Interviewer: The target is an AB hydrolase-1 domain-containing protein from Adineta steineri.

Target sequence: MPHAKLSAENHNLDLYYELHGSGKTKIIFIMGLMTDGGAWFSQTSFFRDQPEYQCVSYDNRGCGRSSAPLTFKYTTTQMAKDALALIDHLKWTECDVVGVSMGGMIALEFALLAPERILSLTLLATHAGGIACVRENKCQ

Starting minibinder: MSKKRKIKVRIYELLVPSFDDEDEYEPVLLIHVSNDGSDNLLEWLIGNIDVSYIEDVEEVDDEVQALAEFAKEIMEKRQ

Modelled complex:
Amino acid sequence: MPHAKLSAENHNLDLYYELHGSGKTKIIFIMGLMTDGGAWFSQTSFFRDQPEYQCVSYDNRGCGRSSAPLTFKYTTTQMAKDALALIDHLKWTECDVVGVSMGGMIALEFALLAPERILSLTLLATHAGGIACVRENKCQ
Amino acid sequence: MSKKRKIKVRIYELLVPSFDDEDEYEPVLLIHVSNDGSDNLLEWLIGNIDVSYIEDVEEVDDEVQALAEFAKEIMEKRQ
């Protein structure tokens, strides 16, 4: 099933995801603003063909085929909780995390939330401001 | 249990086509933080991003350096 029905803690989000491959090393790809998880197509297609990997991409809350819970605002902290809930749904103990732009901020907050689940972090910033915004919250 | 985890940090600067205009490029920083030599994952990931340029970055802005150190600290708390 391409959807995970998350708990009330995640606002009952109906999260659309795509799972590729069947390997033991797990990768989660986290997309930034205004783009659904299909934008990872080049990466998911490549890793699907590698026997050691299994990867997931997904549509953030309010994007693509995922539902849009009615809350005051979507925060990267909440989206990090969504990512954690997704890997719990998949029964993944650990995974590599790749995030771009806002997805990089989500990835960092995911690692703060559940460091024991994270094998590696890859943060992609379209400009220093996106990643720097996360750093300003932690470095000051 | 055995305690041993060396956290590696790698920083690359990439030039990728802009989302809005394929004729324009924008710089992208890639920060990779891992416990061991996960070089295969990083190498494959970089090779599957549509880039016109890639360079190891030896000197970064203080803000980027602080972010990389923060990410490293998070990974160190894992063990």

Designer: All structures and binding outcomes here are computed, not measured.

Interviewer: The first step swaps F70L and R78E in the binder's second helix. F70 lies against target L108, L112 and K138. R78 forms a salt bridge with target E94, touches P115 and hydrogen-bonds to the I118 backbone. What happens?

Designer: The pair is predicted to be harmless, and the starting design remains the incumbent. Neither new residue keeps a steady contact, which suggests those interactions are dispensable.

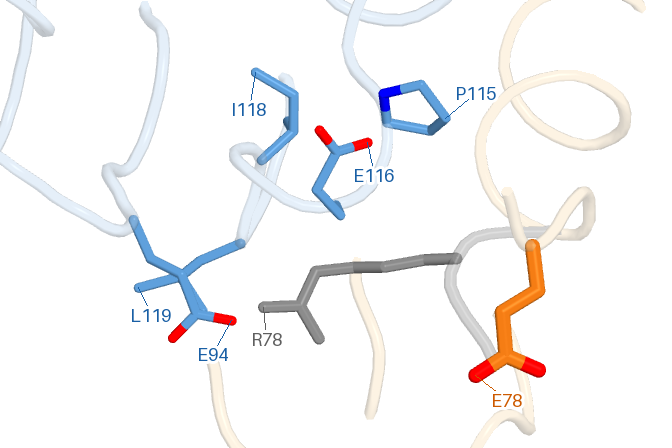
R78E near target E94, P115 and I118, with the old side chain gray, the new one orange and target residues blue. Only one of the repeated predictions is pictured each time, with dashes for its possible hydrogen bonds; a bond that most other predictions lack is treated as absent in the text.

Interviewer: Next come E13D, L30M, G47E and I49M. Binder E13 and G47 have no steady partners. L30, on the second strand, rests on target T122 and L124, and I49, in the first helix, meets L124.

Designer: This is a better predicted binder and becomes the incumbent. M30 keeps the leucine's partners, M49 only grazes target Q43, and D13 and E47 make no lasting contact. The contacts don't explain the gain, and no single swap can take credit.

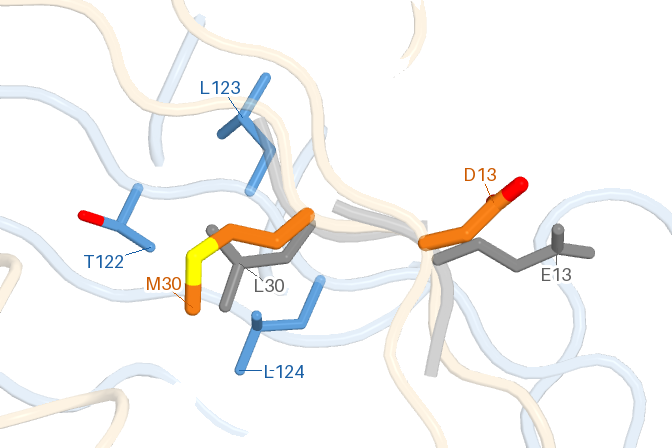
L30M and E13D, shown with target T122, L123 and L124.

Interviewer: What about M30W with I31N? M30 sits on target T122 and L124, while I31 pairs backbone to backbone with target L123.

Designer: The calculation strongly disfavors them and finds no reliable binding arrangement. Tryptophan may be too bulky, or polar asparagine may unsettle the strand pairing.

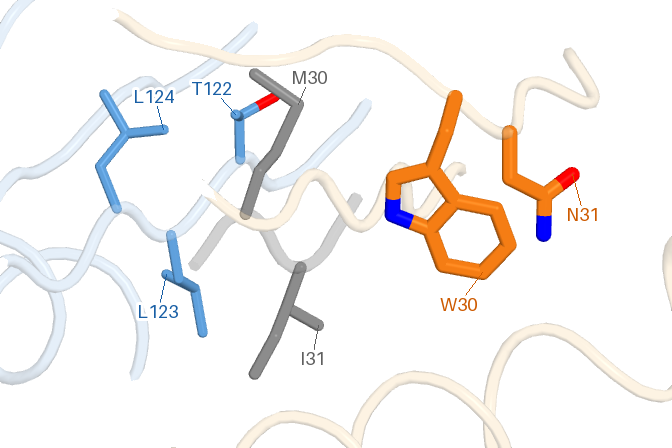
M30W and I31N laid onto the earlier design's pose, beside target T122, L123 and L124.

Interviewer: And L29F with F70W? L29 shares a backbone hydrogen bond with target A125, and F70 now touches target L112.

Designer: That gives a poorer predicted binder. F29 keeps the bond and reaches target H127, as does binder D13, while W70 moves onto target M105 and L108. The larger rings may fit awkwardly despite finding new partners.

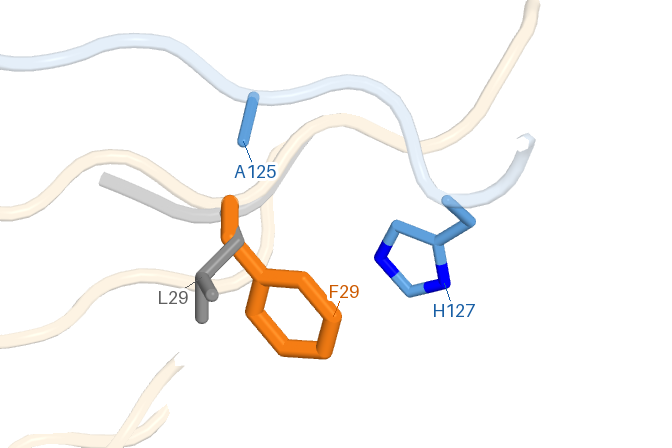
L29F beside target A125 and H127.

Interviewer: Another step combines L29V, L67Y, I74L and M75S. L29 pairs with target A125. Along the second helix, L67 touches target L108 and L123, I74 meets A111 and L112, and M75 covers I118 and L121.

Designer: This is expected to be a much weaker binder, and its placement shifts. V29 keeps the backbone bond, Y67 adds target I131 and L74 adds L108, but S75 loses its partners. Putting a small polar serine over a greasy patch is a plausible cost, though it isn't isolated.

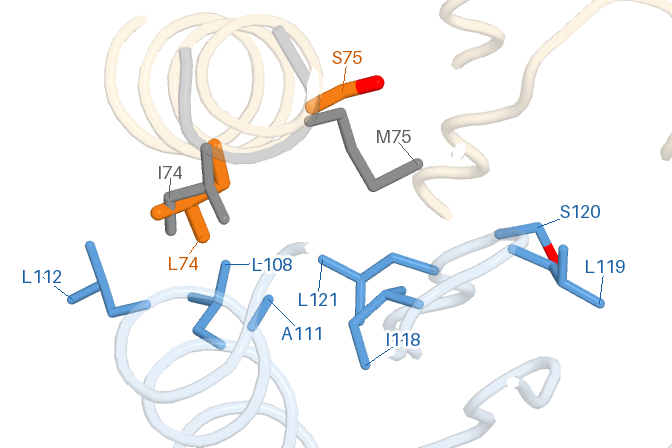
I74L and M75S near target L108, A111, L112, I118 and L121.

Interviewer: How do I31E and N48M fare? I31 pairs with target L123. N48, in the first helix, hydrogen-bonds to target Q43 and the S42 backbone, and leans on F46.

Designer: The predicted effect is strongly negative. E31 keeps its backbone bond, and M48 touches target Q43 and F46 without hydrogen bonding. The binder shifts, loosening contacts at its V28, L41 and M75. Both polar replacements for I31 occur in poor designs, hinting that it should stay hydrophobic.

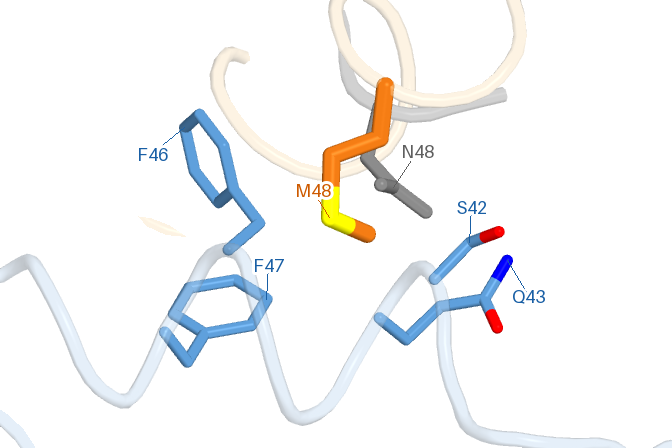
N48M among target S42, Q43, F46 and F47.

Interviewer: Now take P27H, H32N, V33L and R78N. P27 touches target H127, H32 hydrogen-bonds to T122, and V33 pairs with the L121 backbone. R78 engages target E94, P115 and I118.

Designer: The calculation is indifferent, so the incumbent stays. H27 only brushes the target, N32 preserves the hydrogen bond, and L33 keeps its pairing while nestling against target L121. N78 retains just P115. The preserved strand bonds probably matter more than the salt bridge.

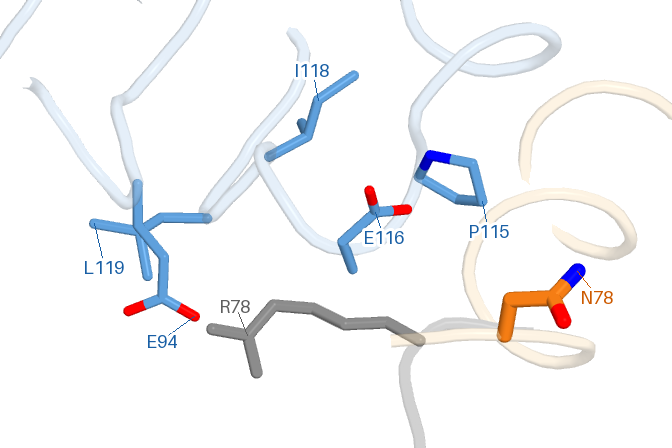
R78N near target E94, P115 and I118.

Interviewer: Then V28W, L41M, M75F and R78D? V28 touches target L124, and L41 sits among target I27, F47, Y53 and D96. M75 covers target I118 and L121, and R78 bridges to E94.

Designer: Predicted binding is about unchanged. W28 spreads onto target V100, A125 and T126, M41 adds V98 and a backbone hydrogen bond to Y53, and F75 adds P115. However, D78 sits near the like-charged target E116, and binder L45 leaves target T122. Gains and losses may cancel.

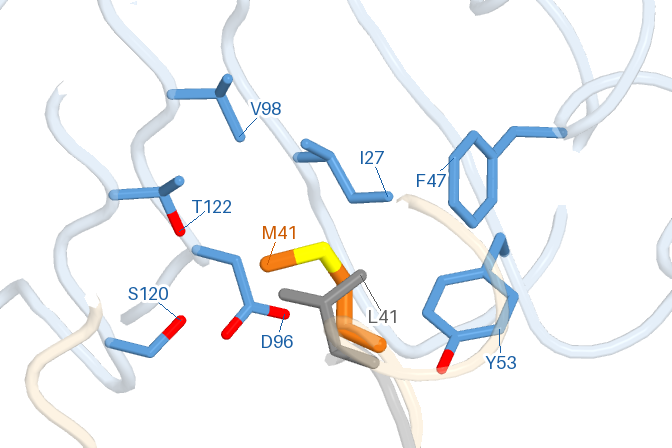
L41M with target I27, F47, Y53, D96 and V98.

Interviewer: What do V33T and L45G do? V33 pairs with target L121, and L45, in the first helix, lies against target F47, V98 and T122.

Designer: They are predicted to be very harmful. T33 keeps the pairing and adds a hydrogen bond to the same target backbone, but G45 loses steady contact and the binder shifts. Glycine is the likelier culprit, since it removes a hydrophobic side chain and tends to destabilize helices.

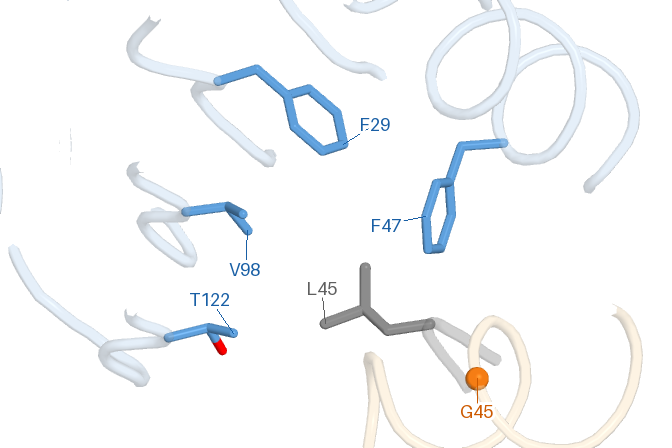
L45G facing target F29, F47, V98 and T122.

Interviewer: Consider L29H and A71Y. L29 pairs with target A125, while A71, in the second helix, just skims target L108 and L121.

Designer: The result is a far poorer predicted binder. H29 keeps the backbone bond. Y71 hydrogen-bonds to the target G104 backbone and presses on L108, L121 and L123, while binder V28 leaves target L124. Tyrosine may wedge the surfaces apart, or histidine may suit the strand poorly.

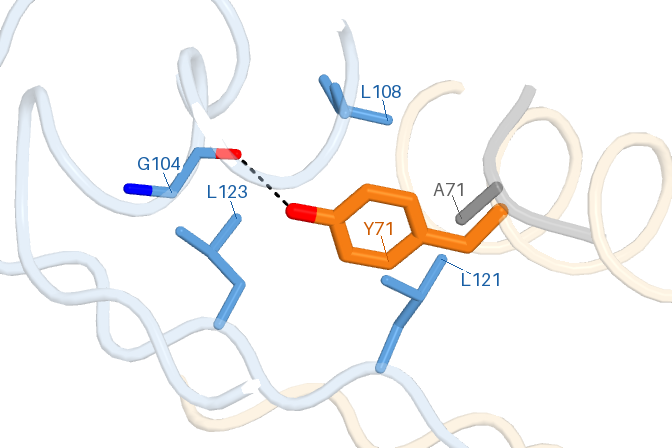
A71Y among target G104, L108, L121 and L123.

Interviewer: And V28M with R78L? V28 rests on target L124, and R78 holds target E94, P115 and I118.

Designer: The pair is disfavored by the calculation. M28 still touches target L124, L78 scarcely reaches P115, and binder M75 loses target L121. Other designs give up R78 or enlarge V28 without a predicted cost, so the cause is unclear.

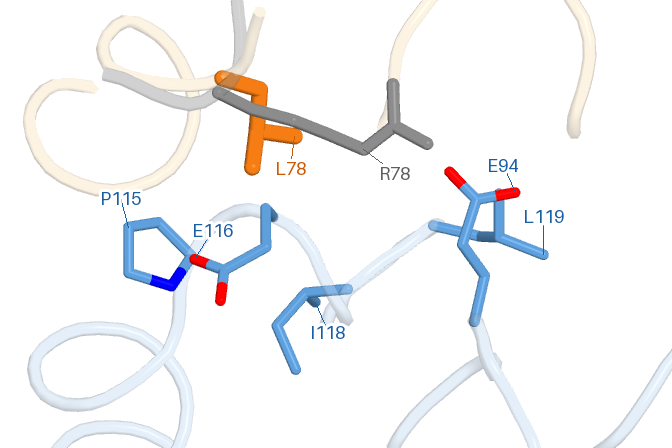
R78L near target E94, P115 and I118.

Interviewer: What about W44L and N48A, both in the first helix? W44 touches target F46, F47, Q50 and Y53. N48 contacts target S42, Q43 and F46.

Designer: This is expected to be a stronger binder and takes over as the incumbent. L44 keeps the aromatic partners. A48 makes a backbone hydrogen bond to target Q43 and tucks against F46 and F47. Binder E47 now reaches target F46, and binder F19, in a loop, reaches target M31 and V100. Smaller side chains may let the helix settle closer, though neither swap is tested alone.

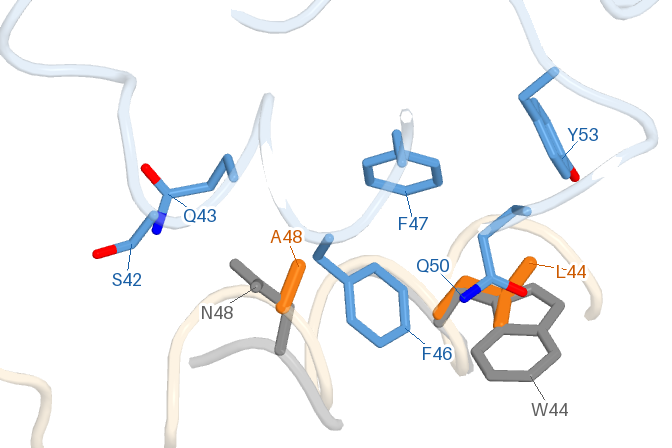
W44L and N48A with target S42, Q43, F46, F47, Q50 and Y53.

Interviewer: Next are A48K and K77Y. A48 nestles against target Q43, F46 and F47, while K77, in the second helix, only brushes target L112 and P115.

Designer: The predicted effect is sharply negative. K48 keeps only target F46, Y77 has no steady partner, and binder F19 disengages. Like methionine earlier, lysine may be too long for position 48, although both arrive with another swap.

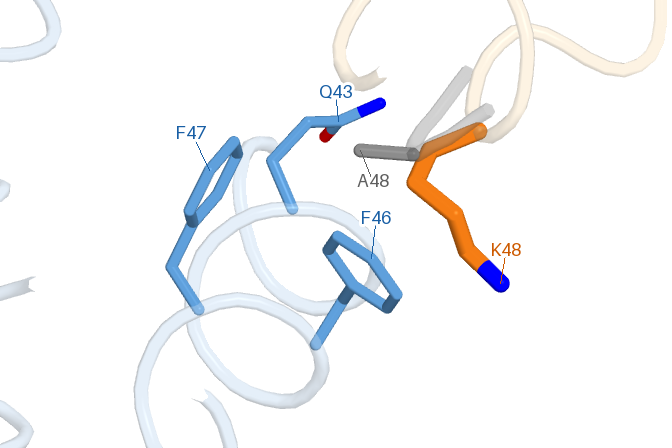
A48K beside target Q43, F46 and F47.

Interviewer: How about E26D, L45F, E47R and L67V? E26 grazes target T126, L45 meets target F29, F47, V98 and T122, E47 touches target F46, and L67 touches target L123 and I131.

Designer: The set is predicted to be harmless, leaving the incumbent in place. F45 keeps its partners and adds target L124, R47 still touches F46, V67 makes only faint contact and D26 none. Position 45 seems to accept either large hydrophobic residue. Binder F19 disengages here too, so its contacts look optional.

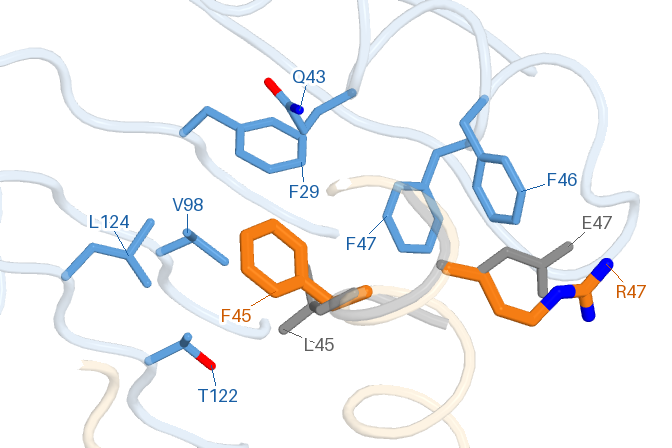
L45F and E47R with target F29, F46, F47, V98, T122 and L124.

Interviewer: And E26L with S34D? On the second strand, E26 skims target T126, and S34 skims target L119 and S120.

Designer: The predicted effect is neutral, and neither is kept. L26 has no steady contact and D34 remains marginal, so both positions probably contribute little.

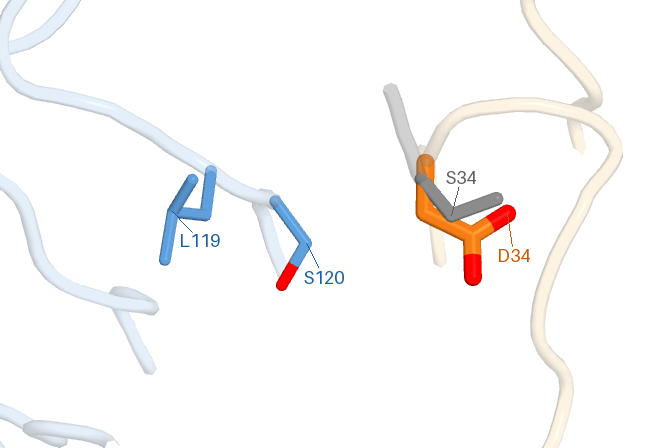
S34D beside target L119 and S120.

Interviewer: What of L67I and K77H? L67 lies against target L123 and I131, and K77 brushes target L112 and P115.

Designer: They are neither favored nor disfavored, and the incumbent stands. I67 keeps only target I131, and H77 has no lasting partner. Position 67 appears to tolerate modest aliphatic changes.

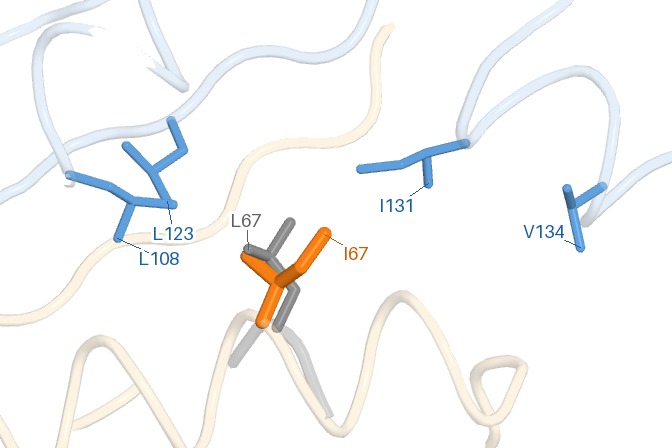
L67I near target L108, L123 and I131.

Interviewer: Which design comes out best overall?

Designer: The one carrying E13D, L30M, W44L, G47E, N48A and I49M. It is a far better predicted binder than the start, with a confidently modelled interface.

Final sequence: MSKKRKIKVRIYDLLVPSFDDEDEYEPVLMIHVSNDGSDNLLELLIEAMDVSYIEDVEEVDDEVQALAEFAKEIMEKRQ

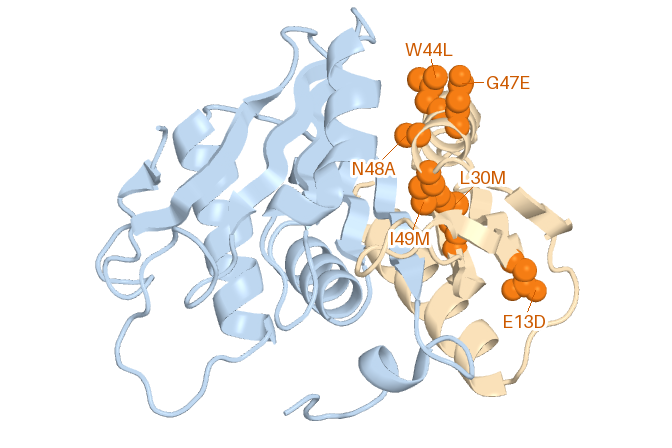
The final complex, with the target pale blue, the binder pale orange and side chains that differ from the start as orange spheres.

Interviewer: What does this target want from a binder?

Designer: The predictions favor a strand that pairs with the target's, flanked by hydrophobic helix faces. Binder L29, I31, V33 and N35 make backbone bonds to target A125, L123, L121 and L119. Leucine at 29 and isoleucine at 31 look safest, since every design replacing them fares worse. Methionine suits 30, and histidine or asparagine at 32 can hydrogen-bond to target T122.

In the first helix, the predictions favor leucine at 44 with a small alanine at 48, against target F46 and F47. They also favor sizeable hydrophobic residues at 41 and 45. In the second helix, they favor aliphatic residues at 67 and 74 and methionine or phenylalanine at 75, covering target I131, L112 and I118. The salt bridge at 78 looks optional.

Because the swaps come in groups, the warnings are inferences. The predictions argue against polar residues at binder position 31, glycine at 45, long side chains at 48, serine at 75 and bulky rings at 30, 67 or 71.